# Dissecting a nanobody interface on ribosomal protein bS6

The target is bS6, a protein of the small ribosomal subunit, here from the Terrabacteria group. Each verdict below, like each structure, is a prediction model's opinion of the interface and not a bench measurement.

Target bS6: MRQYELMCILNPDLEESRIDEIVNRFQEIVRNNGGEVQGVDKWGKKRLAYPIKRFHDGYYVVMNFTGNNELLKELDRIAKITEENLRHIIVRRD

Starting nanobody: EVQLVESGGGLVQPGGSLRLSCAASGFTVGGFNMAWFRQAPGKEREGVSGIILEGIYTYYADSVKGRFTISSDNAKNTVYLQMNSLRPEDTAVYYCARFEEGGIIDYSGDANAYWGKGTLVTVSS

In silico complex, binder last:
């Protein structure tokens, strides 16, 4: 198990409750695939230097977690098919 | 056609500095997740640093944190890696990579990433 960070940029027009649902889904993927969520930071809405899908703002969320390669592939896969997720990246922290 | 061209590699003594450049064509660097990877002889390719949205989010591997700085210049469509306080362990071929709207820095096998040809950095006395 290694330490990782997911940064994602969500649709800025989402209600807080929908943001929470999406973030909880990502956390469940981590837990259901043998990982542990170490923290979630909602950085909030920020102006984008480059528009994404015509959005000039984005809602930033950072999640720190432990996992392995198979967990990373599944989290990346689900994030890619989540329509409200405009951009993300998973990076190794340790 | 998407192209990434790395430059700026070379031979440098321990403690020295180099600045790598990744010139991009066929897309705008600000629109994608950009990263530097490296591969030492006999080792797997590993993530070094990444940048999203002109530096709103940057990341560094622990082994380079405090010594390396990633940046971008949208006007020149180029991503940079400033490498200071270089060590022999930093010797590797350095690759620039473009990821789609997602990706995994630690995983060099991402089929959706575009890679440059690399630039060799040798840190030796």
């Amino acid at each position: 198990m290694r330490q990782y960070e997911l940064m994602c940029i969500l649709n800025p027009d989402l209600e807080e409750s929908r943001i929470d649902e999406i973030v909880n889904r990502f956390q469940e993927i981590v837990r259901n695939n043998g990982g542990e969520v170490q923290g979630v930071d909602k950085w909030g809405k920020k102006r984008l230097a480059y528009p994404i899908k015509r959005f000039h703002d984005g809602y930033y969320v950072v999640m720190n977690f432990t996992g392995n390669n198979e967990l990373l592939k599944e989290l990346d896969r689900i994030a890619k098919i989540t329509e409200e997720n405009l951009r993300h990246i998973i990076v190794r922290r340790d | 056609e998407v192209q990434l061209v790395e430059s700026g590699g070379g031979l440098v003594q321990p403690g020295g500095s180099l600045r790598l450049s990744c010139a991009a064509s066929g897309f705008t660097v600000g629109g994608f997740n950009m990263a530097w990877f490296r591969q030492a002889p006999g080792k797997e390719r590993e993530g070094v640093s990444g940048i999203i949205l002109e530096g709103i989010y940057t990341y560094y591997a622990d082994s380079v944190k405090g010594r390396f700085t990633i940046s971008s210049d949208n006007a020149k469509n180029t991503v940079y890696l400033q490498m200071n306080s270089l060590r022999p362990e930093d010797t590797a071929v350095y690759y620039c990579a473009r990821f789609e709207e997602g990706g995994i820095i630690d995983y060099s096998g991402d089929a959706n990433a575009y890679w440059g040809k690399g630039t060799l950095v040798t840190v030796s006395s």

Numbers run sequentially along each chain, so they aren't Kabat numbers. In the starting model, CDR2 and CDR3 did most of the work. CDR2's Tyr57 hydrogen-bonded to target Glu5 and packed on Met7, Trp43 and Ile89, while Ile52 sat on Met7 and Ile89. In CDR3, the backbones of Glu101, Gly103 and Ile105 paired with the target strand at His88 and Ile90, and Asp106 formed a salt bridge with Arg92. CDR1 added lighter contacts around Tyr50 and Arg87.

## CDR1 and CDR3 beside Arg87

The first variant was p.Phe32Tyr + p.Gly102Asp. Phe32 only grazed target Arg87, and Gly102 only brushed Asp76 and His88. Honestly, the double mutant looks like a predicted improvement, and it became the baseline. Asp102 gained a salt bridge with Arg87 and a side-chain hydrogen bond to the backbone of His88, while Tyr32 found no steady contact. Opposite charges probably helped, but the edits weren't separated, so neither gets sole credit.

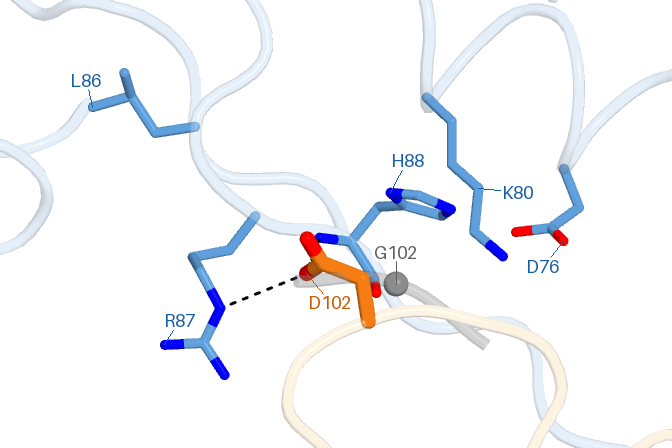
Close-up of p.Gly102Asp near target Arg87 and His88, with the old side chain gray, the new one orange and the target's residues blue. Here and below, any dashes link polar atoms that lie close in one sampled model; the description keeps to bonds found in a majority of the models.

## CDR2 across the strands

Next came p.Ile52Leu. Ile52 packed on target Ile89. The modelled interface after p.Ile52Leu is plausibly more stable, so this edit was carried forward. Leu52 kept the Ile89 contact and neighboring Leu53 gained one, though Tyr59 lost its own. Leucine's different branching may simply fit better; the contacts don't settle it.

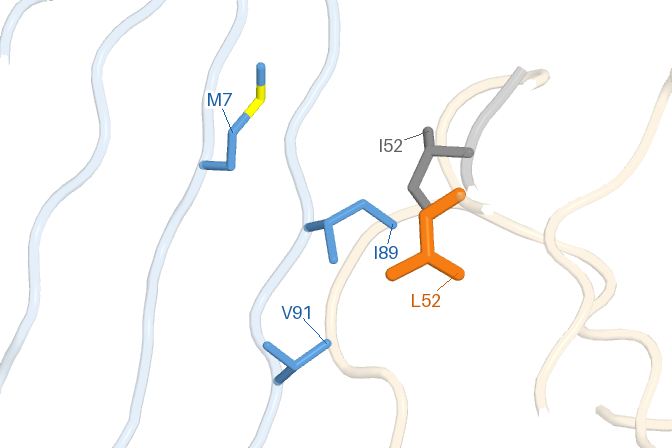
Close-up of p.Ile52Leu with target Met7, Ile89 and Val91.

The p.Ile56Leu variant changed a residue that packed on target Tyr60. If p.Ile56Leu is tested, it should, on this prediction, come out behind the running best, so the baseline stayed put. Oddly, Leu56 reached more of the target: Ile9, Leu48, Ala49, Tyr50 and Ile52. Gly103 lost its backbone bond to His88, but the contacts as a whole don't explain the drop.

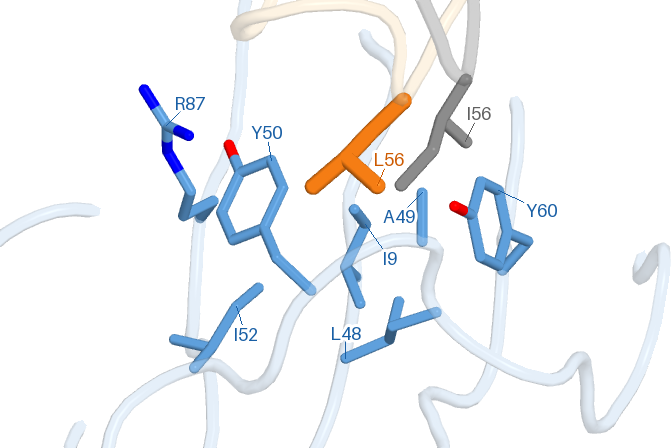
Close-up of p.Ile56Leu with target Leu48, Ala49, Tyr50 and Tyr60.

Then p.Tyr57Asn + p.Asp102Ile. Tyr57 hydrogen-bonded to target Glu5 and packed on Glu5, Met7 and Ile89; Asp102 held the salt bridge with Arg87. Honestly, the double mutant looks like a wash in the predictions, and the baseline was kept. Asn57 still packed on Met7 and Ile89 but lost Glu5. Ile102 gave up the salt bridge and packed on Lys80, Arg87 and His88. New packing may have offset the lost polar contacts.

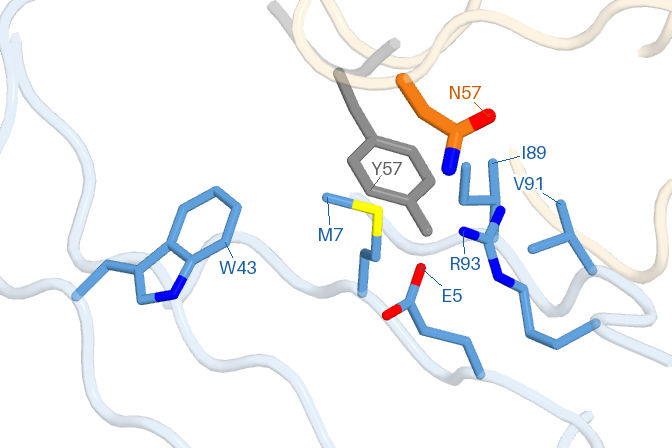
Close-up of p.Tyr57Asn with target Glu5, Met7, Trp43 and Ile89.

The next variant was p.Tyr59Leu + p.Ile105Asn. Tyr59 packed on target Val91 and Arg92, with a side-chain hydrogen bond to Arg92's backbone. Ile105 packed on Ile89 and Val91 and paired its backbone with Ile90. The interface with the target after both edits is, by prediction, far less stable, and the baseline stood. The model no longer settled on a believable way of binding, so there are no new contacts to read. Polar asparagine is a likely poor match for Ile89 and Val91, but the pair can't be untangled.

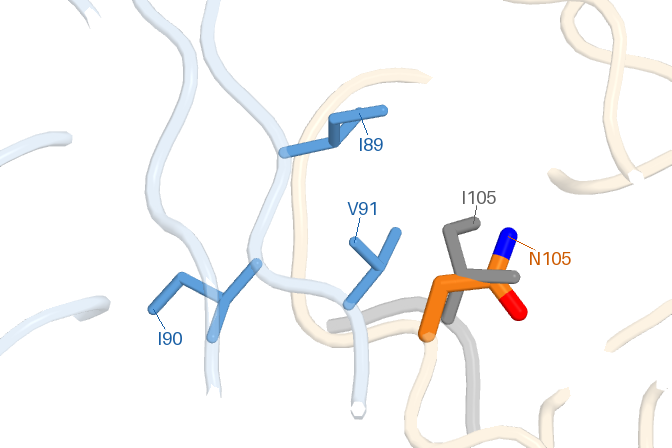
Close-up of p.Ile105Asn with target Ile89, Ile90 and Val91.

## CDR1 and the CDR2 tip near Tyr50

Here the edits were p.Gly30Ile + p.Gly31Ile, at two glycines with no steady target contact. If the pair is tested, it should come out ahead of the running best, as predicted, and it became the new baseline. Both isoleucines packed on target Tyr50, and the backbone of Ile31 hydrogen-bonded to Arg87. Greasy side chains against an aromatic ring are a plausible reason, though the two weren't tried apart.

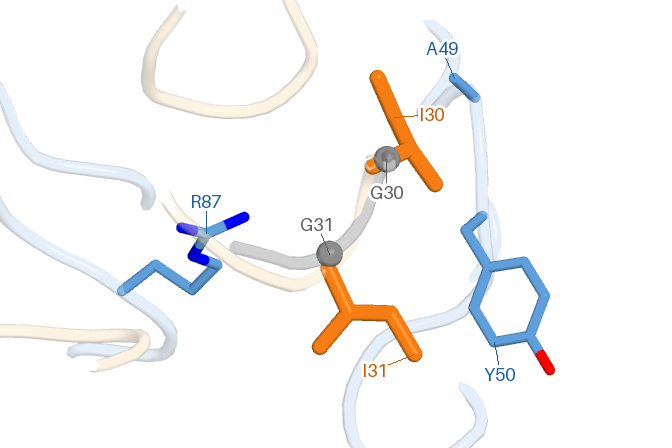
Close-up of p.Gly30Ile + p.Gly31Ile with target Ala49, Tyr50 and Arg87.

In p.Glu54Gly, the old side chain packed on target Leu48, hydrogen-bonded to the backbones of Ala49 and Tyr50, and made a salt bridge with Arg87. Honestly, the p.Glu54Gly mutant looks like a wash by prediction, so the baseline didn't change. Gly54 merely skimmed Ala49 and Tyr50. The lost contacts would suggest a penalty, and the model doesn't show why none appeared.

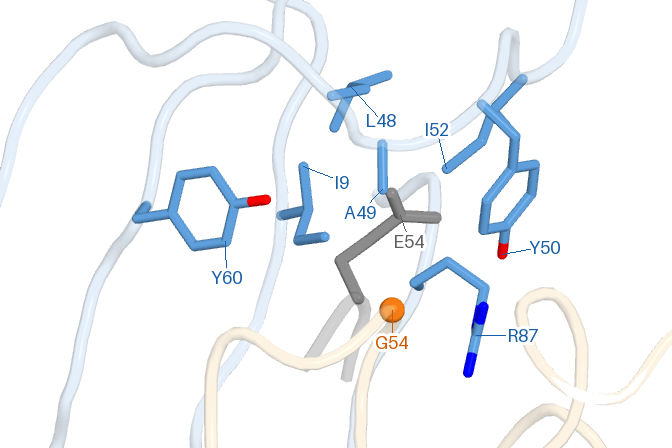
Close-up of p.Glu54Gly with target Leu48, Ala49, Tyr50 and Arg87.

The p.Leu53Phe variant replaced a side chain packed on target Met7, Ile9, Arg87, His88 and Ile89. The interface with the target after p.Leu53Phe is predicted to be much less stable, and the baseline held. Phe53 touched the same five residues, but Ile31 and Asn33 lost their hydrogen bonds to Arg87. The bulkier ring may crowd a spot that leucine already filled.

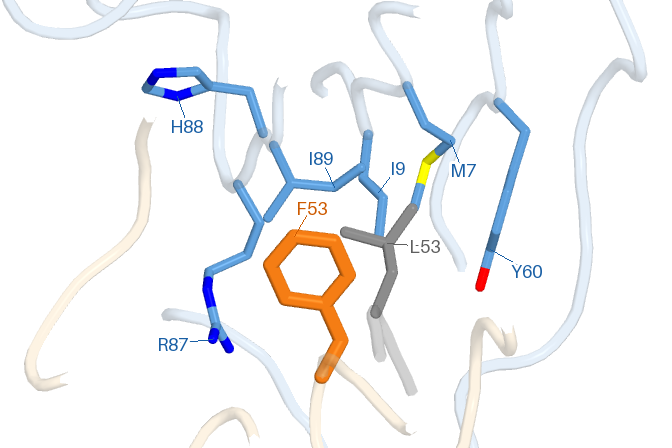
Close-up of p.Leu53Phe with target Met7, Ile9, Arg87, His88 and Ile89.

## The CDR3 stretch along the target strand

Tyr107 had no steady target contact before p.Tyr107Phe. If p.Tyr107Phe is tested, it should come out ahead of the running best, going by the prediction, and it was carried forward. Phe107 packed on target Val91, as did Tyr59, although Ile105 lost its contact there. Dropping the polar hydroxyl probably suits nonpolar Val91.

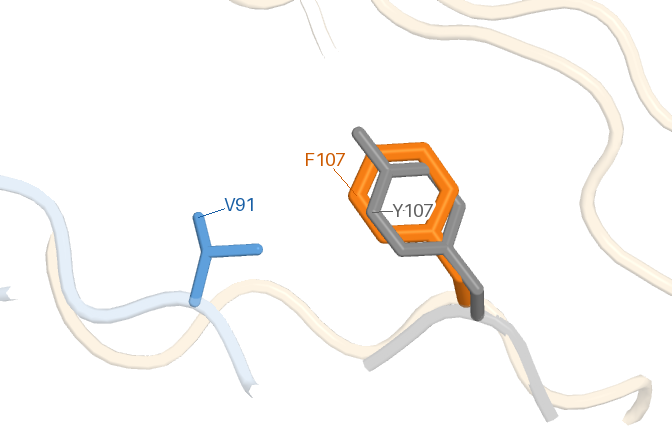
Close-up of p.Tyr107Phe with target Val91.

With p.Gly103Val, the starting point was a glycine whose backbone paired with target His88 and Ile90. Honestly, the p.Gly103Val mutant looks like a step backward in the predictions, and the baseline remained. Val103 packed on Asp76 and kept Ile90 but lost His88, and Ile31 lost its contacts with Tyr50 and Arg87. Added bulk probably disturbed the close backbone pairing.

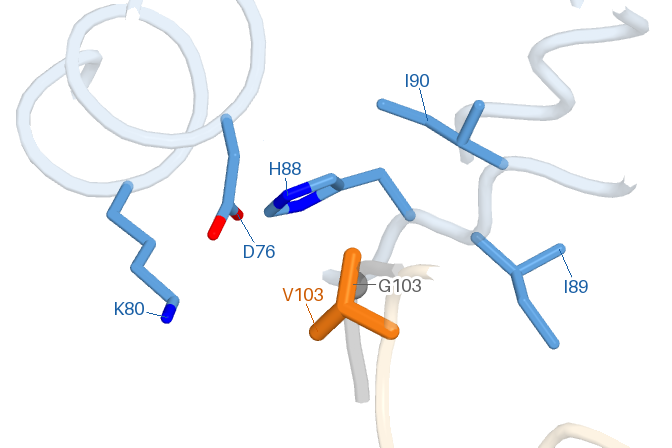
Close-up of p.Gly103Val with target Asp76, His88 and Ile90.

## CDR2 over Met7 and Ile89

The next variant combined p.Leu52Arg + p.Tyr57Phe. Leu52 packed on target Ile89; Tyr57 hydrogen-bonded to Glu5 and packed on Glu5, Met7, Ile89 and Val91. The modelled interface after these edits is plausibly far less stable, so the baseline stayed. The binder shifted on the target. Arg52 ended up close to Arg87, and Phe57 lost Glu5 while packing on Met7, Trp43, Tyr60 and Val62. Two like charges near each other are a likely cost, but the edits share the blame.

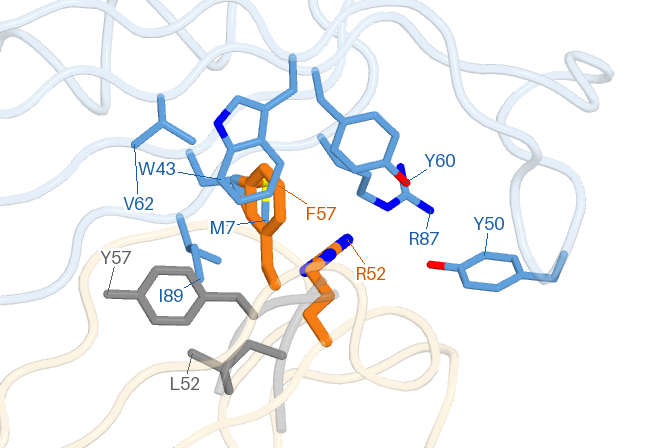
Close-up of p.Leu52Arg + p.Tyr57Phe with target Met7, Trp43, Arg87 and Ile89.

Then p.Leu53Ala + p.Tyr57Arg. Leu53 packed on target Met7, Ile9, Arg87, His88 and Ile89, and Tyr57 had the same contacts as in the previous variant's baseline. If this pair is tested, it should come out behind the running best, as modelled; the baseline was unchanged. Arg57 made a salt bridge with Glu5, but Ala53 hardly reached the target. The small alanine probably left nonpolar surface uncovered, though the edits weren't isolated.

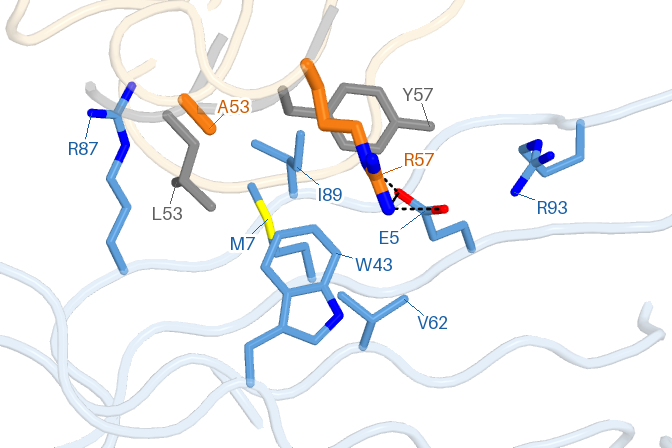
Close-up of p.Leu53Ala + p.Tyr57Arg with target Glu5, Met7, Trp43 and Ile89.

## All three loops around the rim

Variant p.Ile31Val + p.Gly103Asp changed Ile31, which packed on target Tyr50 and hydrogen-bonded to Arg87 through its backbone, and Gly103, whose backbone paired with His88 and Ile90. Honestly, the double mutant looks like a large predicted step backward, and the baseline stood. Val31 had no steady contact. Asp103 formed a salt bridge with Lys80 but also sat near Asp76, where like charges probably hurt. The edits can't be weighed separately.

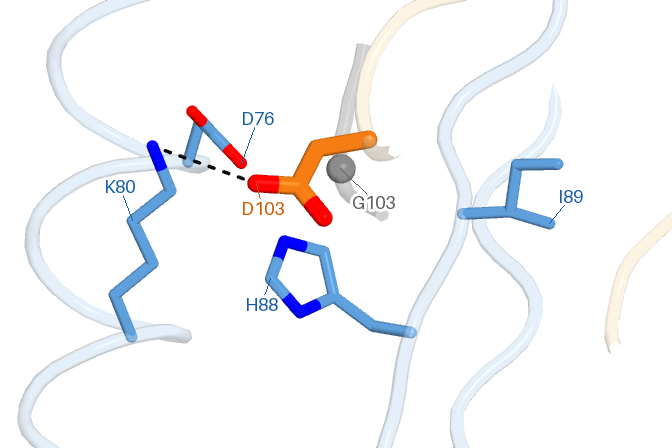
Close-up of p.Gly103Asp with target Asp76, Lys80 and His88.

In p.Ile56Tyr, the old residue packed on target Trp43 and Tyr60. The interface with the target after p.Ile56Tyr is, by prediction, plausibly as stable as before, and the baseline was kept. Tyr56 packed on Lys46 and Tyr60 and its side chain hydrogen-bonded to Arg47's backbone, while Trp43 was lost. The gains and losses may roughly cancel.

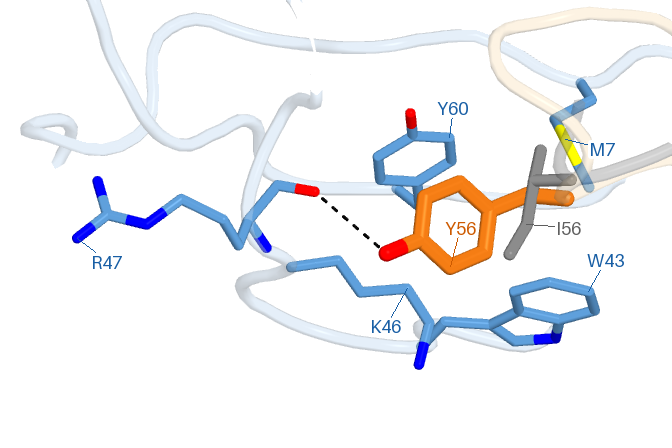
Close-up of p.Ile56Tyr with target Trp43, Lys46, Arg47 and Tyr60.

With p.Asp102Lys, the residue being replaced held the salt bridge to target Arg87. If p.Asp102Lys is tested, it should come out well behind the running best, the model predicts, so the baseline didn't move. Lys102 just brushed Ile89, and Ile31 lost both its contacts. Putting a positive charge where a negative one had faced Arg87 is the likely problem.

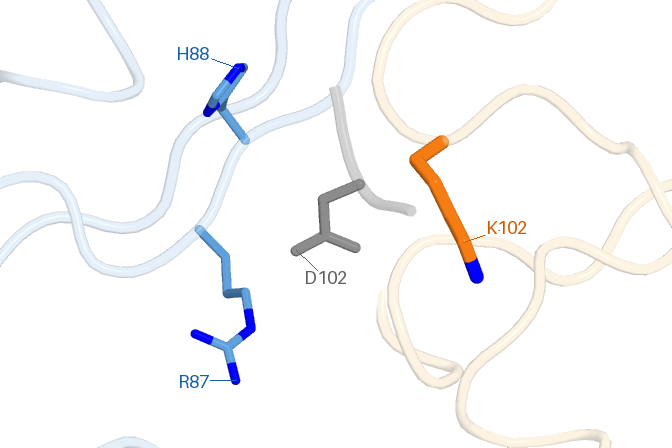
Close-up of p.Asp102Lys with target Arg87 and His88.

The p.Ile30Arg + p.Asp102Gln variant altered Ile30, packed on target Ala49 and Tyr50, and Asp102, again bonded to Arg87. Honestly, the double mutant looks like a big step backward as predicted, and the baseline stayed. Arg30 kept only Tyr50, and Gln102 skimmed His88 and Ile89. Neutral glutamine can't replace the salt bridge, but Arg30 may also contribute to the loss.

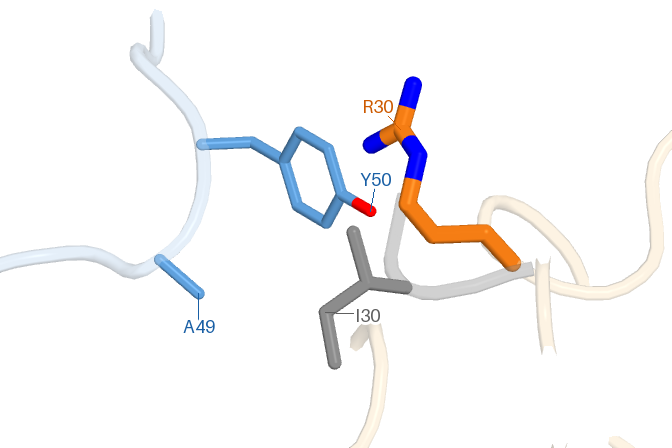
Close-up of p.Ile30Arg with target Ala49 and Tyr50.

For p.Tyr32Leu, the old side chain only grazed target Arg87. The interface with the target after p.Tyr32Leu is predicted to be far less stable, and the baseline was retained. Leu32 actually packed on Arg87, while Ile31 lost its backbone bond there and Ile30 lost Ala49. An aromatic side chain may help hold CDR1 in shape, but the direct contacts don't explain the size of the drop.

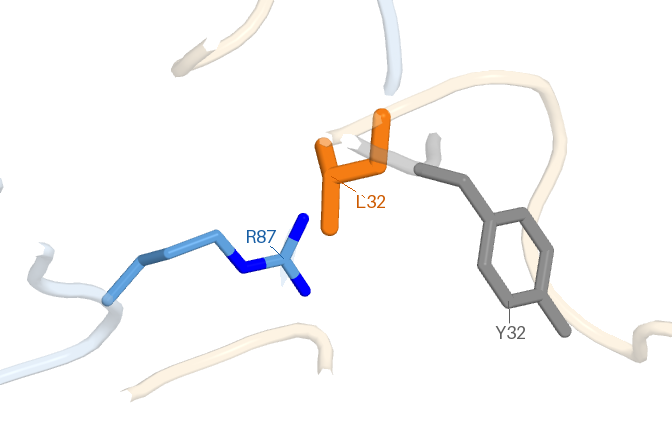
Close-up of p.Tyr32Leu with target Arg87.

## What this target wants from a binder

The best design overall was the baseline set by p.Tyr107Phe, which also carries p.Phe32Tyr, p.Gly102Asp, p.Ile52Leu, p.Gly30Ile and p.Gly31Ile. It is predicted to be far better than the start.

Final nanobody: EVQLVESGGGLVQPGGSLRLSCAASGFTVIIYNMAWFRQAPGKEREGVSGILLEGIYTYYADSVKGRFTISSDNAKNTVYLQMNSLRPEDTAVYYCARFEEDGIIDFSGDANAYWGKGTLVTVSS

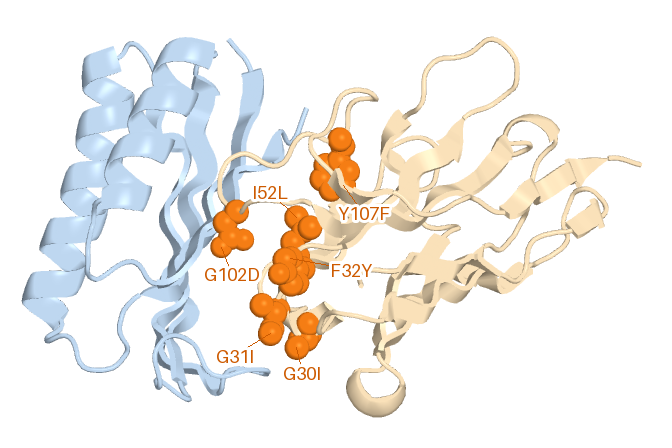
The whole final complex, with the target pale blue, the binder pale orange and the side chains that differ from the start shown as orange spheres.

The predictions favor a nonpolar binder surface over target Met7, Ile89 and Val91: leucine at 52 and 53, and phenylalanine at 107. Position 53 seems to want leucine's size, since phenylalanine fell far back and alanine lost ground, though alanine came with an edit at 57. Isoleucines at 30 and 31 suit Tyr50 as a pair.

At 102, aspartate opposite Arg87 is favored and lysine is best avoided. The salt bridge may not be essential, because isoleucine held level alongside p.Tyr57Asn. Glycine at 103 looks best left alone, as it lets the backbone pair with His88 and Ile90. Tyrosine at 32 is worth keeping over leucine, even with little contact to show for it.

There is more freedom at 54, where glycine held level, and at 56, where tyrosine did but leucine didn't. Position 57 is less clear, since it was only ever changed alongside another residue. The same doubt covers 59 and 105, but changing both was costly enough to advise caution. Above all, avoid placing positive charge near Arg87 or negative charge near Asp76.